The target is a DUF86 domain-containing protein from Candidatus Marsarchaeota group 2.

Target sequence: MSEEEFWSCYSEIEEAAHSSFEEFASSDKLLDKALEGIRGCLRVTEGEAKRLAERMGLDVNGNIIELSWVLAKARVISPKLLDDLEDVYAISQKGADRLTVYSALIRSMEVIEALWSSVRSQLNEPTHR

Starting minibinder sequence: RRRRRRLLPRIIRSLSEFSEESLSEFRAQGNEADLKLAFKFLAKSAGGGSREVEELYFRIIAA

This is the structural model for those sequences.
């Protein structure tokens, strides 16, 4: 269920990335598709990150960025991509000009997928007590 | 979640084919921080060392 939702949102980003910049820059629908895809991926991943943090007895308050740093400081996930994730999150919340959004599509997909995979991998680990 | 790297050359080419007049109009609407962020993302997607990405950046800042 959450996995299906994640990949559905991810495919919206990918579809936008298949457009030329001329098409993207002239279409409010393509821009919206890209931004909503990013938002959706982050929202679904945030839910899974909260589940993981709760299972580990960590702080579950906060957005996906705060949760990711909580998990990284606890050495549950790698911190390597979190600076880029912060930029992706800011784009999704505040927007950016069309050149910036289009230029960020591939990296956004990379960072989002890596975070999703790390959280899902940890949730699938057997619980140790 | 296929190979995102196949999309990158098309994105870079698409941006490179955008006319200098259109890039100048777009630059006038944006700000320096946004342009730097755009370049950062393209460079990171390319793994660094992409001549096309560097040339695109110089066209944008020169326009």
């Amino acid at each position: 269920m959450s996995e299906e939702e994640f990949w559905s949102c991810y495919s919206e980003i990918e579809e936008a990335a298949h457009s030329s910049f001329e098409e993207f820059a002239s279409s409010d629908k393509l821009l919206d598709k890209a931004l909503e895809g990013i938002r959706g991926c982050l929202r679904v991943t945030e839910g899974e990150a909260k589940r993981l943090a709760e299972r580990m007895g960590l702080d579950v308050n906060g957005n996906i960025i705060e949760l990711s740093w909580v998990l990284a400081k606890a050495r549950v996930i790698s911190p390597k991509l979190l600076d880029d994730l912060e930029d992706v999150y800011a784009i999704s919340q505040k927007g950016a000009d069309r050149l910036t959004v289009y230029s960020a599509l591939i990296r956004s997909m990379e960072v989002i997928e890596a975070l999703w995979s790390s959280v899902r991998s940890q949730l699938n680990e057997p619980t140790h007590r | 979640r296929r190979r995102r790297r196949r999309l990158l050359p098309r994105i870079i080419r698409s941006l490179s084919e955008f006319s200098e007049e259109s890039l100048s109009e777009f630059r006038a609407q944006g700000n320096e921080a946004d342009l730097k962020l755009a370049f950062k993302f393209l460079a990171k997607s390319a793994g660094g060392g992409s001549r096309e990405v560097e040339e695109l950046y110089f066209r944008i800042i020169a326009a």

Every structure and binding effect described here is a computed prediction, not a measurement.

The first trial makes two mutations in the binder, R4E and S14E. In helix 1, R4 hydrogen-bonds to target Y10, lies against M109 and E110, and forms a salt bridge with E113. Binder S14 touches target S20 and hydrogen-bonds to the backbone of F21. If the binder is given both mutations, it is predicted to bind the target worse. The variant cannot be placed on the target with confidence. A carboxylate facing target E110 and E113 plausibly brings repulsion, but either mutation could be responsible. The starting sequence remains the working design.

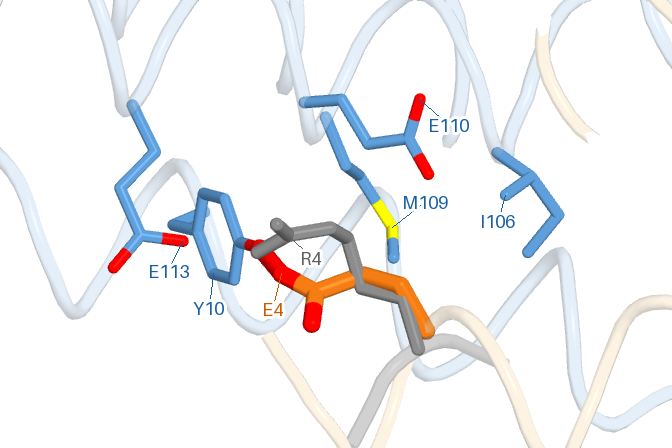
R4E is shown beside target Y10, M109, E110 and E113, with the old side chain gray, the new one orange and target residues blue. Dashes in these pictures mark polar contacts in a single prediction; the text goes by what most predictions agree on, which may be fewer bonds.

The second trial pairs R1K with F26Y. Binder R1 rests on target W7 and pairs with E113, while binder F26, in helix 2, meets target F21 and L99. The combination is predicted to be about neutral for binding and is not kept. K1 finds no lasting partner, and Y26 retains the contacts of phenylalanine. This suggests that the terminal arginine contributes little and that position 26 has room for a hydroxyl.

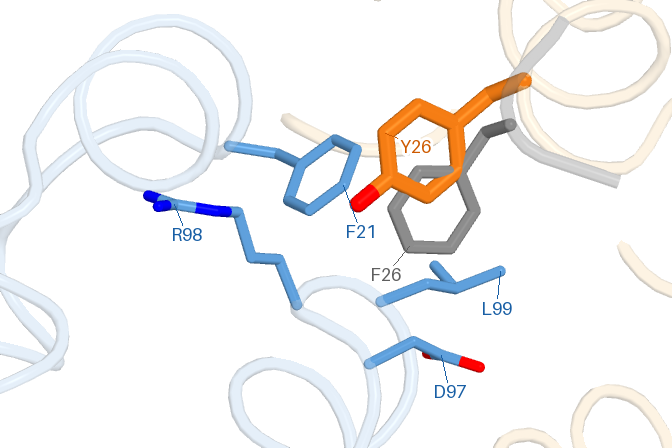
F26Y is shown with target F21, D97, R98 and L99.

The third trial is F41E, in helix 3. The phenylalanine ring sits among target D87, V88, I91, A104 and R107. Should the binder carry F41E, its predicted affinity will fall sharply. No reliable bound arrangement emerges, and F41 stays. Glutamate would have to shed water to enter this largely nonpolar site, and would lie near the like charge of target D87, which probably accounts for the loss.

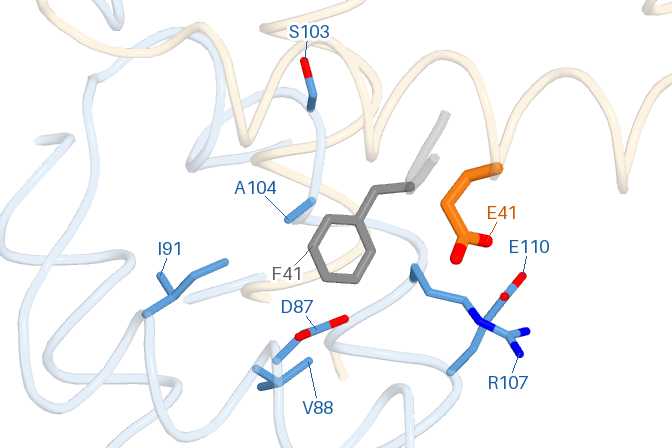
F41E, with the variant laid onto the earlier pose, appears among target D87, V88, I91, A104 and R107.

The fourth trial combines S45A and F58E. In helix 3, S45 touches target I106 and hydrogen-bonds to the backbone of R107; binder F58, in helix 4, has no persistent contact. Given these mutations, the binder is predicted to bind better, and both enter the working design. A45 stays against target I106 without the hydrogen bond, and E58 also finds no partner. A methyl group may suit the isoleucine better than a hydroxyl does, although the two mutations' contributions cannot be separated.

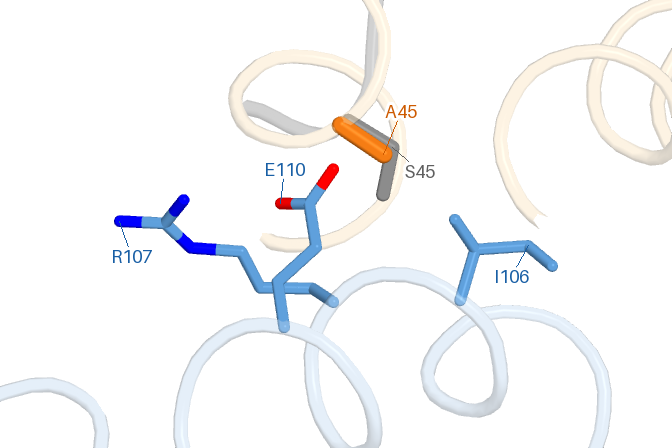
S45A is shown with target I106, R107 and E110.

The fifth trial takes S14E alone, replacing the serine that meets target S20 and the backbone of F21. S14E is computed to be unfavorable for binding and is set aside. Glutamate preserves both contacts and adds a hydrogen bond to target Y102. Binder R10 gains hydrogen bonds to the target backbone at A17 and S19, while binder L15 moves from target Y102 to L99. The added bonds may not repay the cost of accommodating a longer, charged side chain and rearranging the nearby packing.

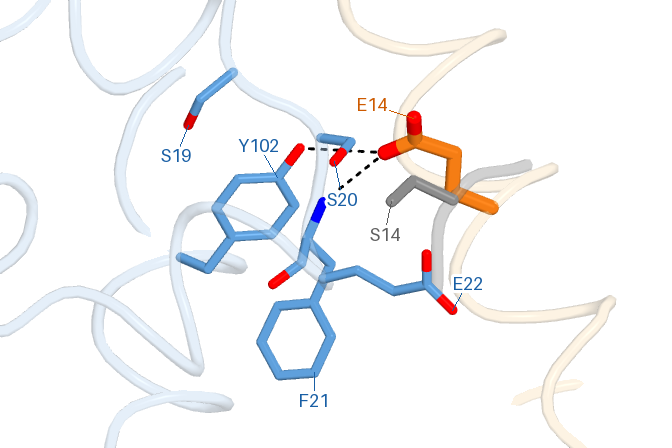
S14E appears beside target S19, S20, F21, E22 and Y102.

The sixth trial is G30V, in the loop between helices 2 and 3, where glycine makes no regular contact with the target. Should the binder carry G30V, its affinity is expected to rise, so the valine is carried forward. V30 reaches target L99. Elsewhere, binder S14 gains a hydrogen bond to target Y102, and binder K40 loses its salt bridge to target D84. The likely benefit is additional nonpolar contact, perhaps helped by a less flexible loop.

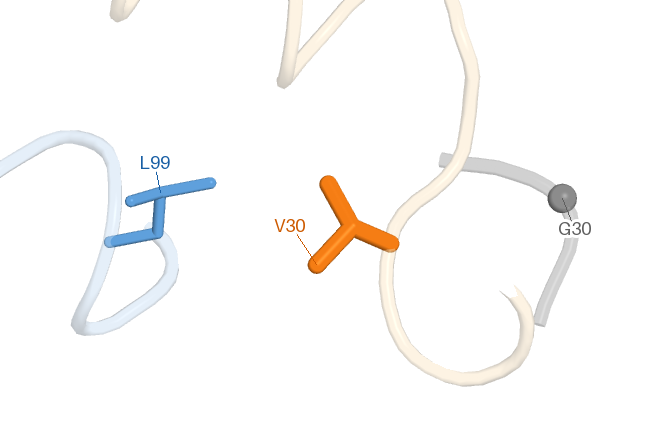
G30V is shown near target L99, with the old binder laid onto the new pose.

The seventh trial is L15W, in helix 1, where leucine lies against target F21 and Y102. If the binder is given L15W, it is expected to bind far worse. Tryptophan keeps target F21 but exchanges Y102 for L99. The indole is probably too large to sit where leucine does, so added hydrophobic surface does not make up for a poorer fit. L15 is retained.

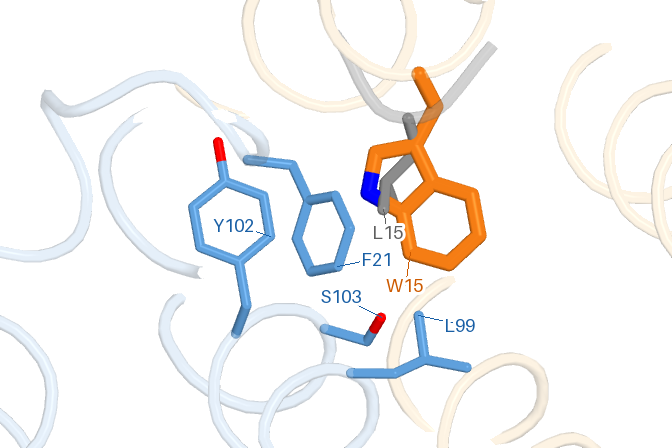
L15W is shown with target F21, L99, Y102 and S103.

The eighth trial is S14V. The serine now touches target S20 and hydrogen-bonds to both Y102 and the F21 backbone. S14V is predicted to be strongly unfavorable for binding and is dropped. The variant's position on the target is uncertain, so its contacts cannot be read. Valine has no hydroxyl and branches close to the backbone, which suggests that this site needs a small, polar side chain.

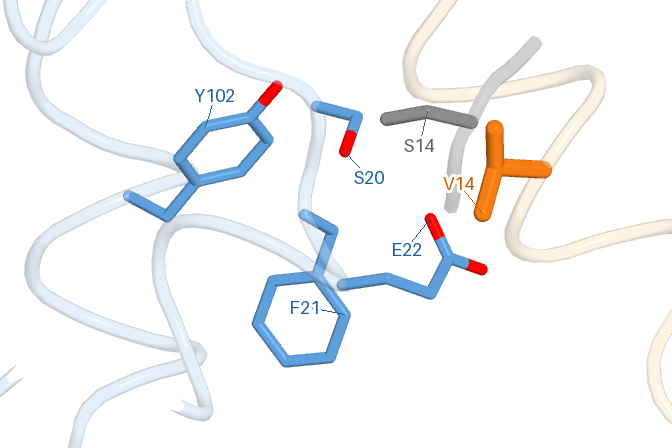
S14V appears with target S20, F21, E22 and Y102.

The ninth trial joins R4K with S14Y. Binder R4 engages target Y10, I106, M109, E110 and E113, and binder S14 meets target S20, F21 and Y102. Should the binder carry both mutations, its modelled affinity will drop steeply, and neither is kept. K4 reproduces the arginine's contacts except for target I106. Y14 lies on target S19 and S20 without the serine's hydrogen bonds. Binder F18 also parts from target E22, and binder V30 from target L99. The bulky tyrosine is the likelier cause, though this trial does not isolate it.

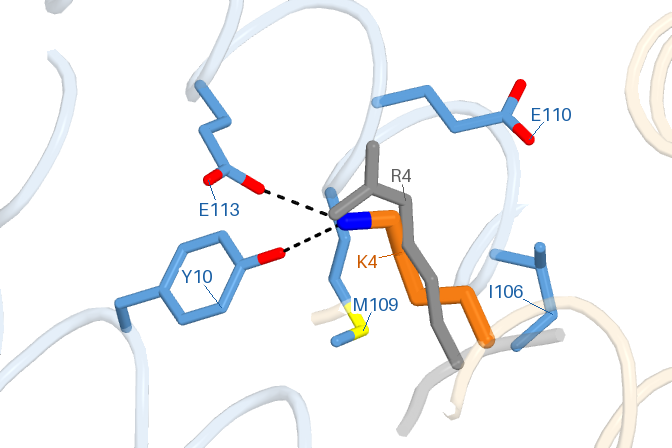
R4K is shown with target Y10, I106, M109, E110 and E113.

The tenth trial is V30S, at the loop valine that rests against target L99. With V30S, the binder is predicted to bind worse. Serine hydrogen-bonds to target D97 instead, binder S14 loses its bond to target Y102, and binder L37 shifts from target T100 to I91. A hydrogen bond that must compete with water appears to be a poor exchange for valine's packing. The working design keeps V30.

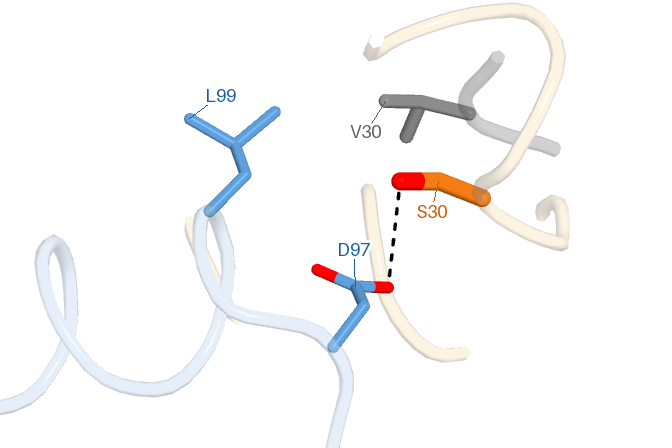
V30S is shown beside target D97 and L99.

The eleventh trial is D34A, in helix 3. The aspartate lies against target D97, another acid, while its backbone hydrogen-bonds to target T100. D34A is predicted to be favorable for binding and joins the working design. Alanine preserves both contacts, and binder K40 gains a salt bridge to target D83. Relief of charge repulsion is the simplest explanation, and the hydrogen bond can survive because it does not use the side chain.

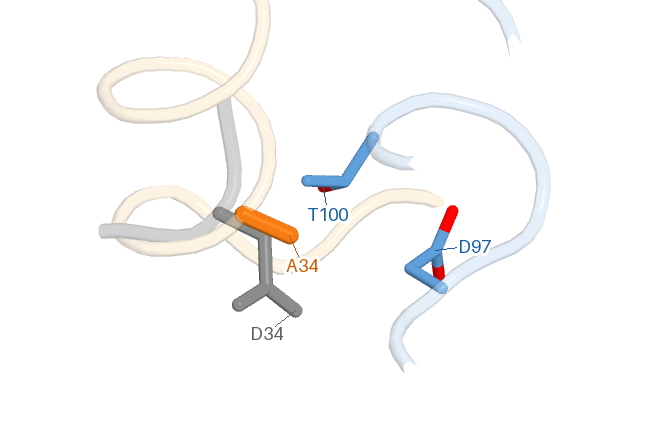
D34A appears with target D97 and T100.

The twelfth trial is A63P, at the binder's C-terminus, where alanine has no consistent target partner. Should the binder carry A63P, its computed affinity will fall substantially, so A63 stays. Proline has no partner either, yet binder F26 and V30 lose target L99, and V30 replaces binder A34 against target D97. The effect may be indirect; the contacts at position 63 do not explain it.

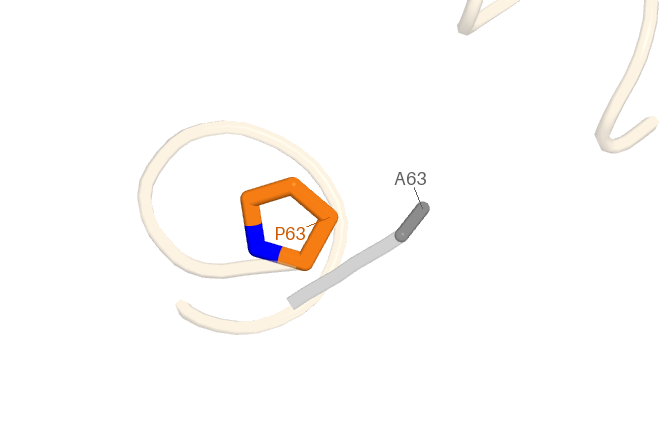
A63P is shown with no target residue close enough to draw.

The thirteenth trial combines F26W and K40F. Binder F26 touches target F21 and L99, and binder K40, in helix 3, forms salt bridges with target D83 and D87. If the binder is given this pair, it is expected to bind worse, and both are discarded. W26 keeps the same partners, whereas F40 only grazes target D84 and D87. Removing a positive charge from this acidic patch is a plausible cause, although the larger ring at position 26 may contribute.

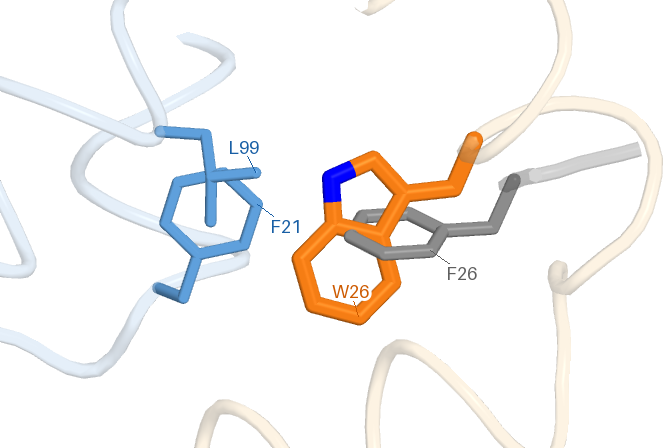
F26W is shown with target F21 and L99.

The fourteenth trial pairs L23V, in helix 2, with A63P. Neither original residue stays in contact with the target. The pair is modelled as unfavorable for binding and is not adopted. Neither replacement joins the interface, and the only new contact is between binder L8 and target I106, which does not explain the decline. The proline is a suspect because it also fares poorly alone.

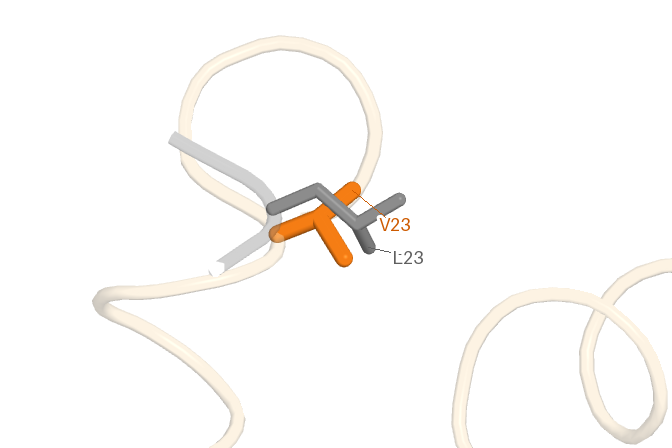
L23V is shown without target residues, as none lies near enough.

The fifteenth trial makes F18L and F26I. Binder F18, in the loop after helix 1, lies on target F21 and E22, and binder F26 on target F21 and L99. Should the binder carry both, its predicted affinity will rise, and the working design takes them on. L18 keeps its partners, while I26 retains only target F21. Binder L8 gains target I106, binder A38 gains target T100, and binder V30 moves from target L99 to D97, which binder A34 no longer touches. Smaller aliphatic side chains around target F21 may let the helices settle more comfortably, but the credit belongs to the pair.

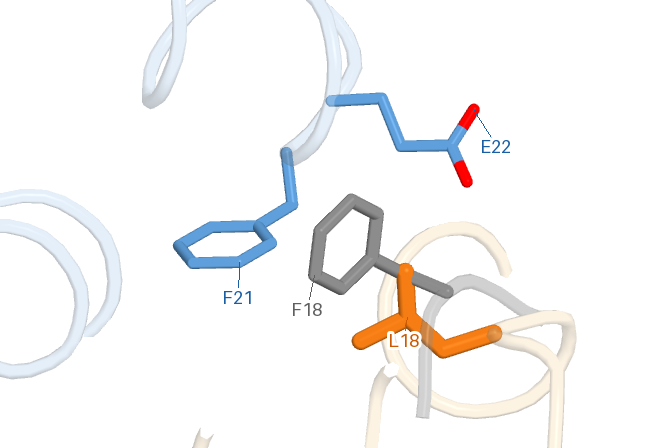
F18L appears beside target F21 and E22.

The sixteenth trial is L35I, at a helix 3 leucine that only brushes target L99. If the binder is given L35I, it is predicted to bind much as before. Isoleucine makes the same glancing contact, presumably too slight for the branching of the side chain to matter. L35 remains.

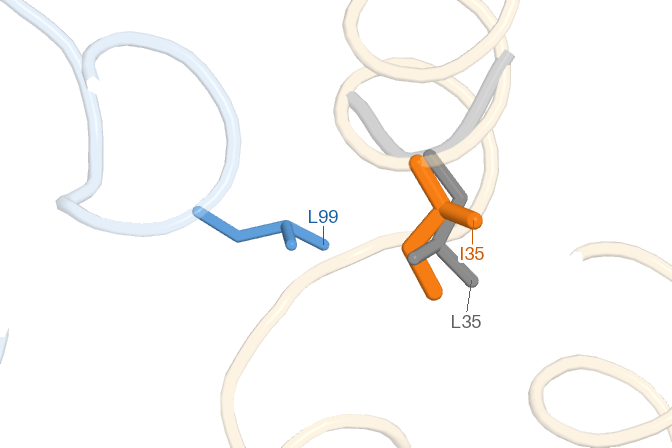
L35I is shown near target L99.

The seventeenth trial is L42K, also in helix 3, where leucine rests against target S103. L42K is expected to be highly unfavorable for binding and is rejected. No dependable model of the complex results. Lysine probably puts a charge where close packing leaves little water to stabilize it, disturbing the interface or the binder's own fold.

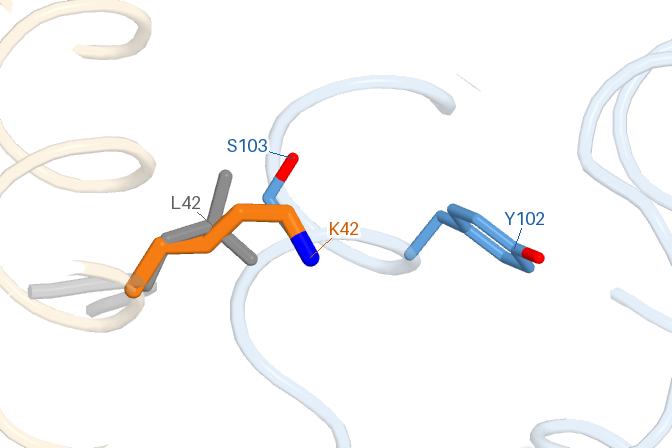
L42K is shown with target Y102 and S103.

The eighteenth trial combines R3N and A38Y. In helix 1, R3 forms a salt bridge with target E14; in helix 3, binder A38 fits against target L99 and T100. Should the binder carry these mutations, its affinity is predicted to fall markedly, and neither is retained. N3 scarcely reaches target E14. Y38 meets target L99 and S103, and the backbone hydrogen bond from binder A34 to target T100 disappears, although binder K40 regains its salt bridge to target D84. The ring may wedge the surfaces apart, and the lost charge pair at position 3 could add to the cost.

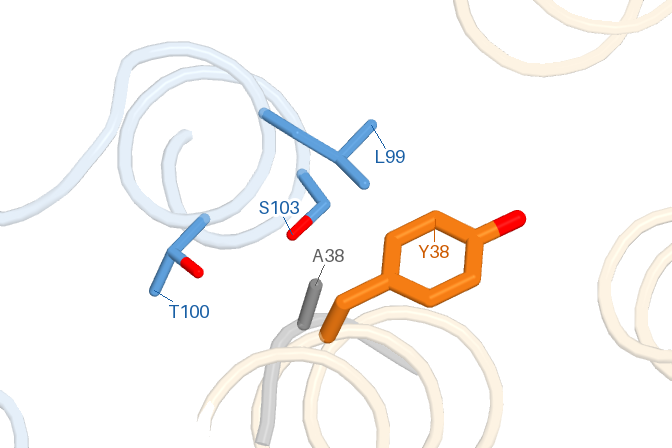
A38Y appears with target L99, T100 and S103.

The nineteenth trial pairs L35I with Y57K. Binder L35 skims target L99, and binder Y57, in helix 4, makes no sustained contact. Given both mutations, the binder is expected to bind about as well as before, so the working design is unchanged. I35 still makes only light contact and K57 finds no partner, which suggests that both positions are peripheral to recognition.

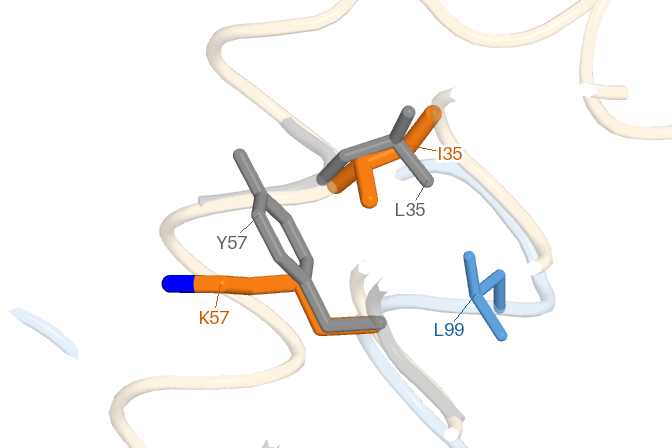
The L35I and Y57K variant is shown with target L99.

The best design overall is the one from the fifteenth trial. It carries F18L, F26I, G30V, D34A, S45A and F58E, has a confidently modelled interface, and is predicted to bind far better than the starting design.

Final sequence: RRRRRRLLPRIIRSLSELSEESLSEIRAQVNEAALKLAFKFLAKAAGGGSREVEELYERIIAA

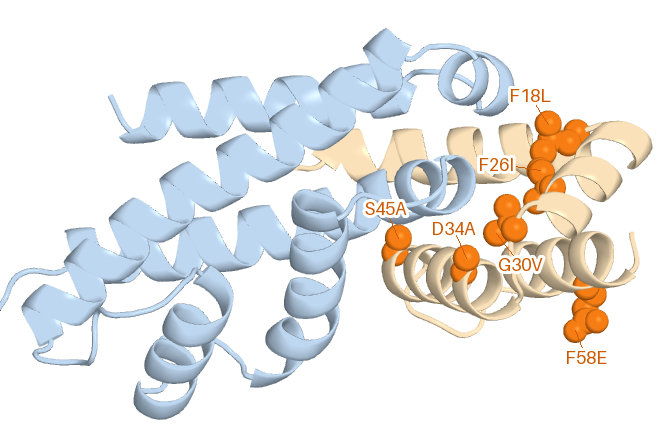
The whole final complex shows the target in pale blue and the binder in pale orange, with side chains that differ from the start as orange spheres.

The predictions favor a binder whose helices 1 and 3 present a closely fitted nonpolar surface. Binder L7, L8, I11 and A45 gather around target I106, and binder L15 lies against target F21 and Y102. Binder F41 occupies the site lined by target V88, I91 and A104, with binder L42 against target S103. Single mutations support keeping leucine at positions 15 and 42 and phenylalanine at 41. Around target F21, leucine at binder position 18 and isoleucine at 26 are jointly preferred to phenylalanines, and valine at 30 is preferred to glycine or serine.

Small side chains are favored at several other positions: a hydrogen-bonding serine at 14, by the target F21 backbone, and an uncharged alanine at 34, near target D97. Alanine also appears suitable at 38 and 45, on the weaker evidence of paired mutations. Paired trials likewise suggest keeping positive charges opposite the target's acids, with binder R3 facing target E14, binder R4 facing target E113 and binder K40 facing target D87. Binder K44 pairs similarly with target D84, though it is untested.

The predictions argue against charge at binder positions 41 and 42, an acid at 34, large rings at 15 and probably 38, and proline at 63. They also disfavor every tested replacement of serine at 14, even one that adds hydrogen bonds.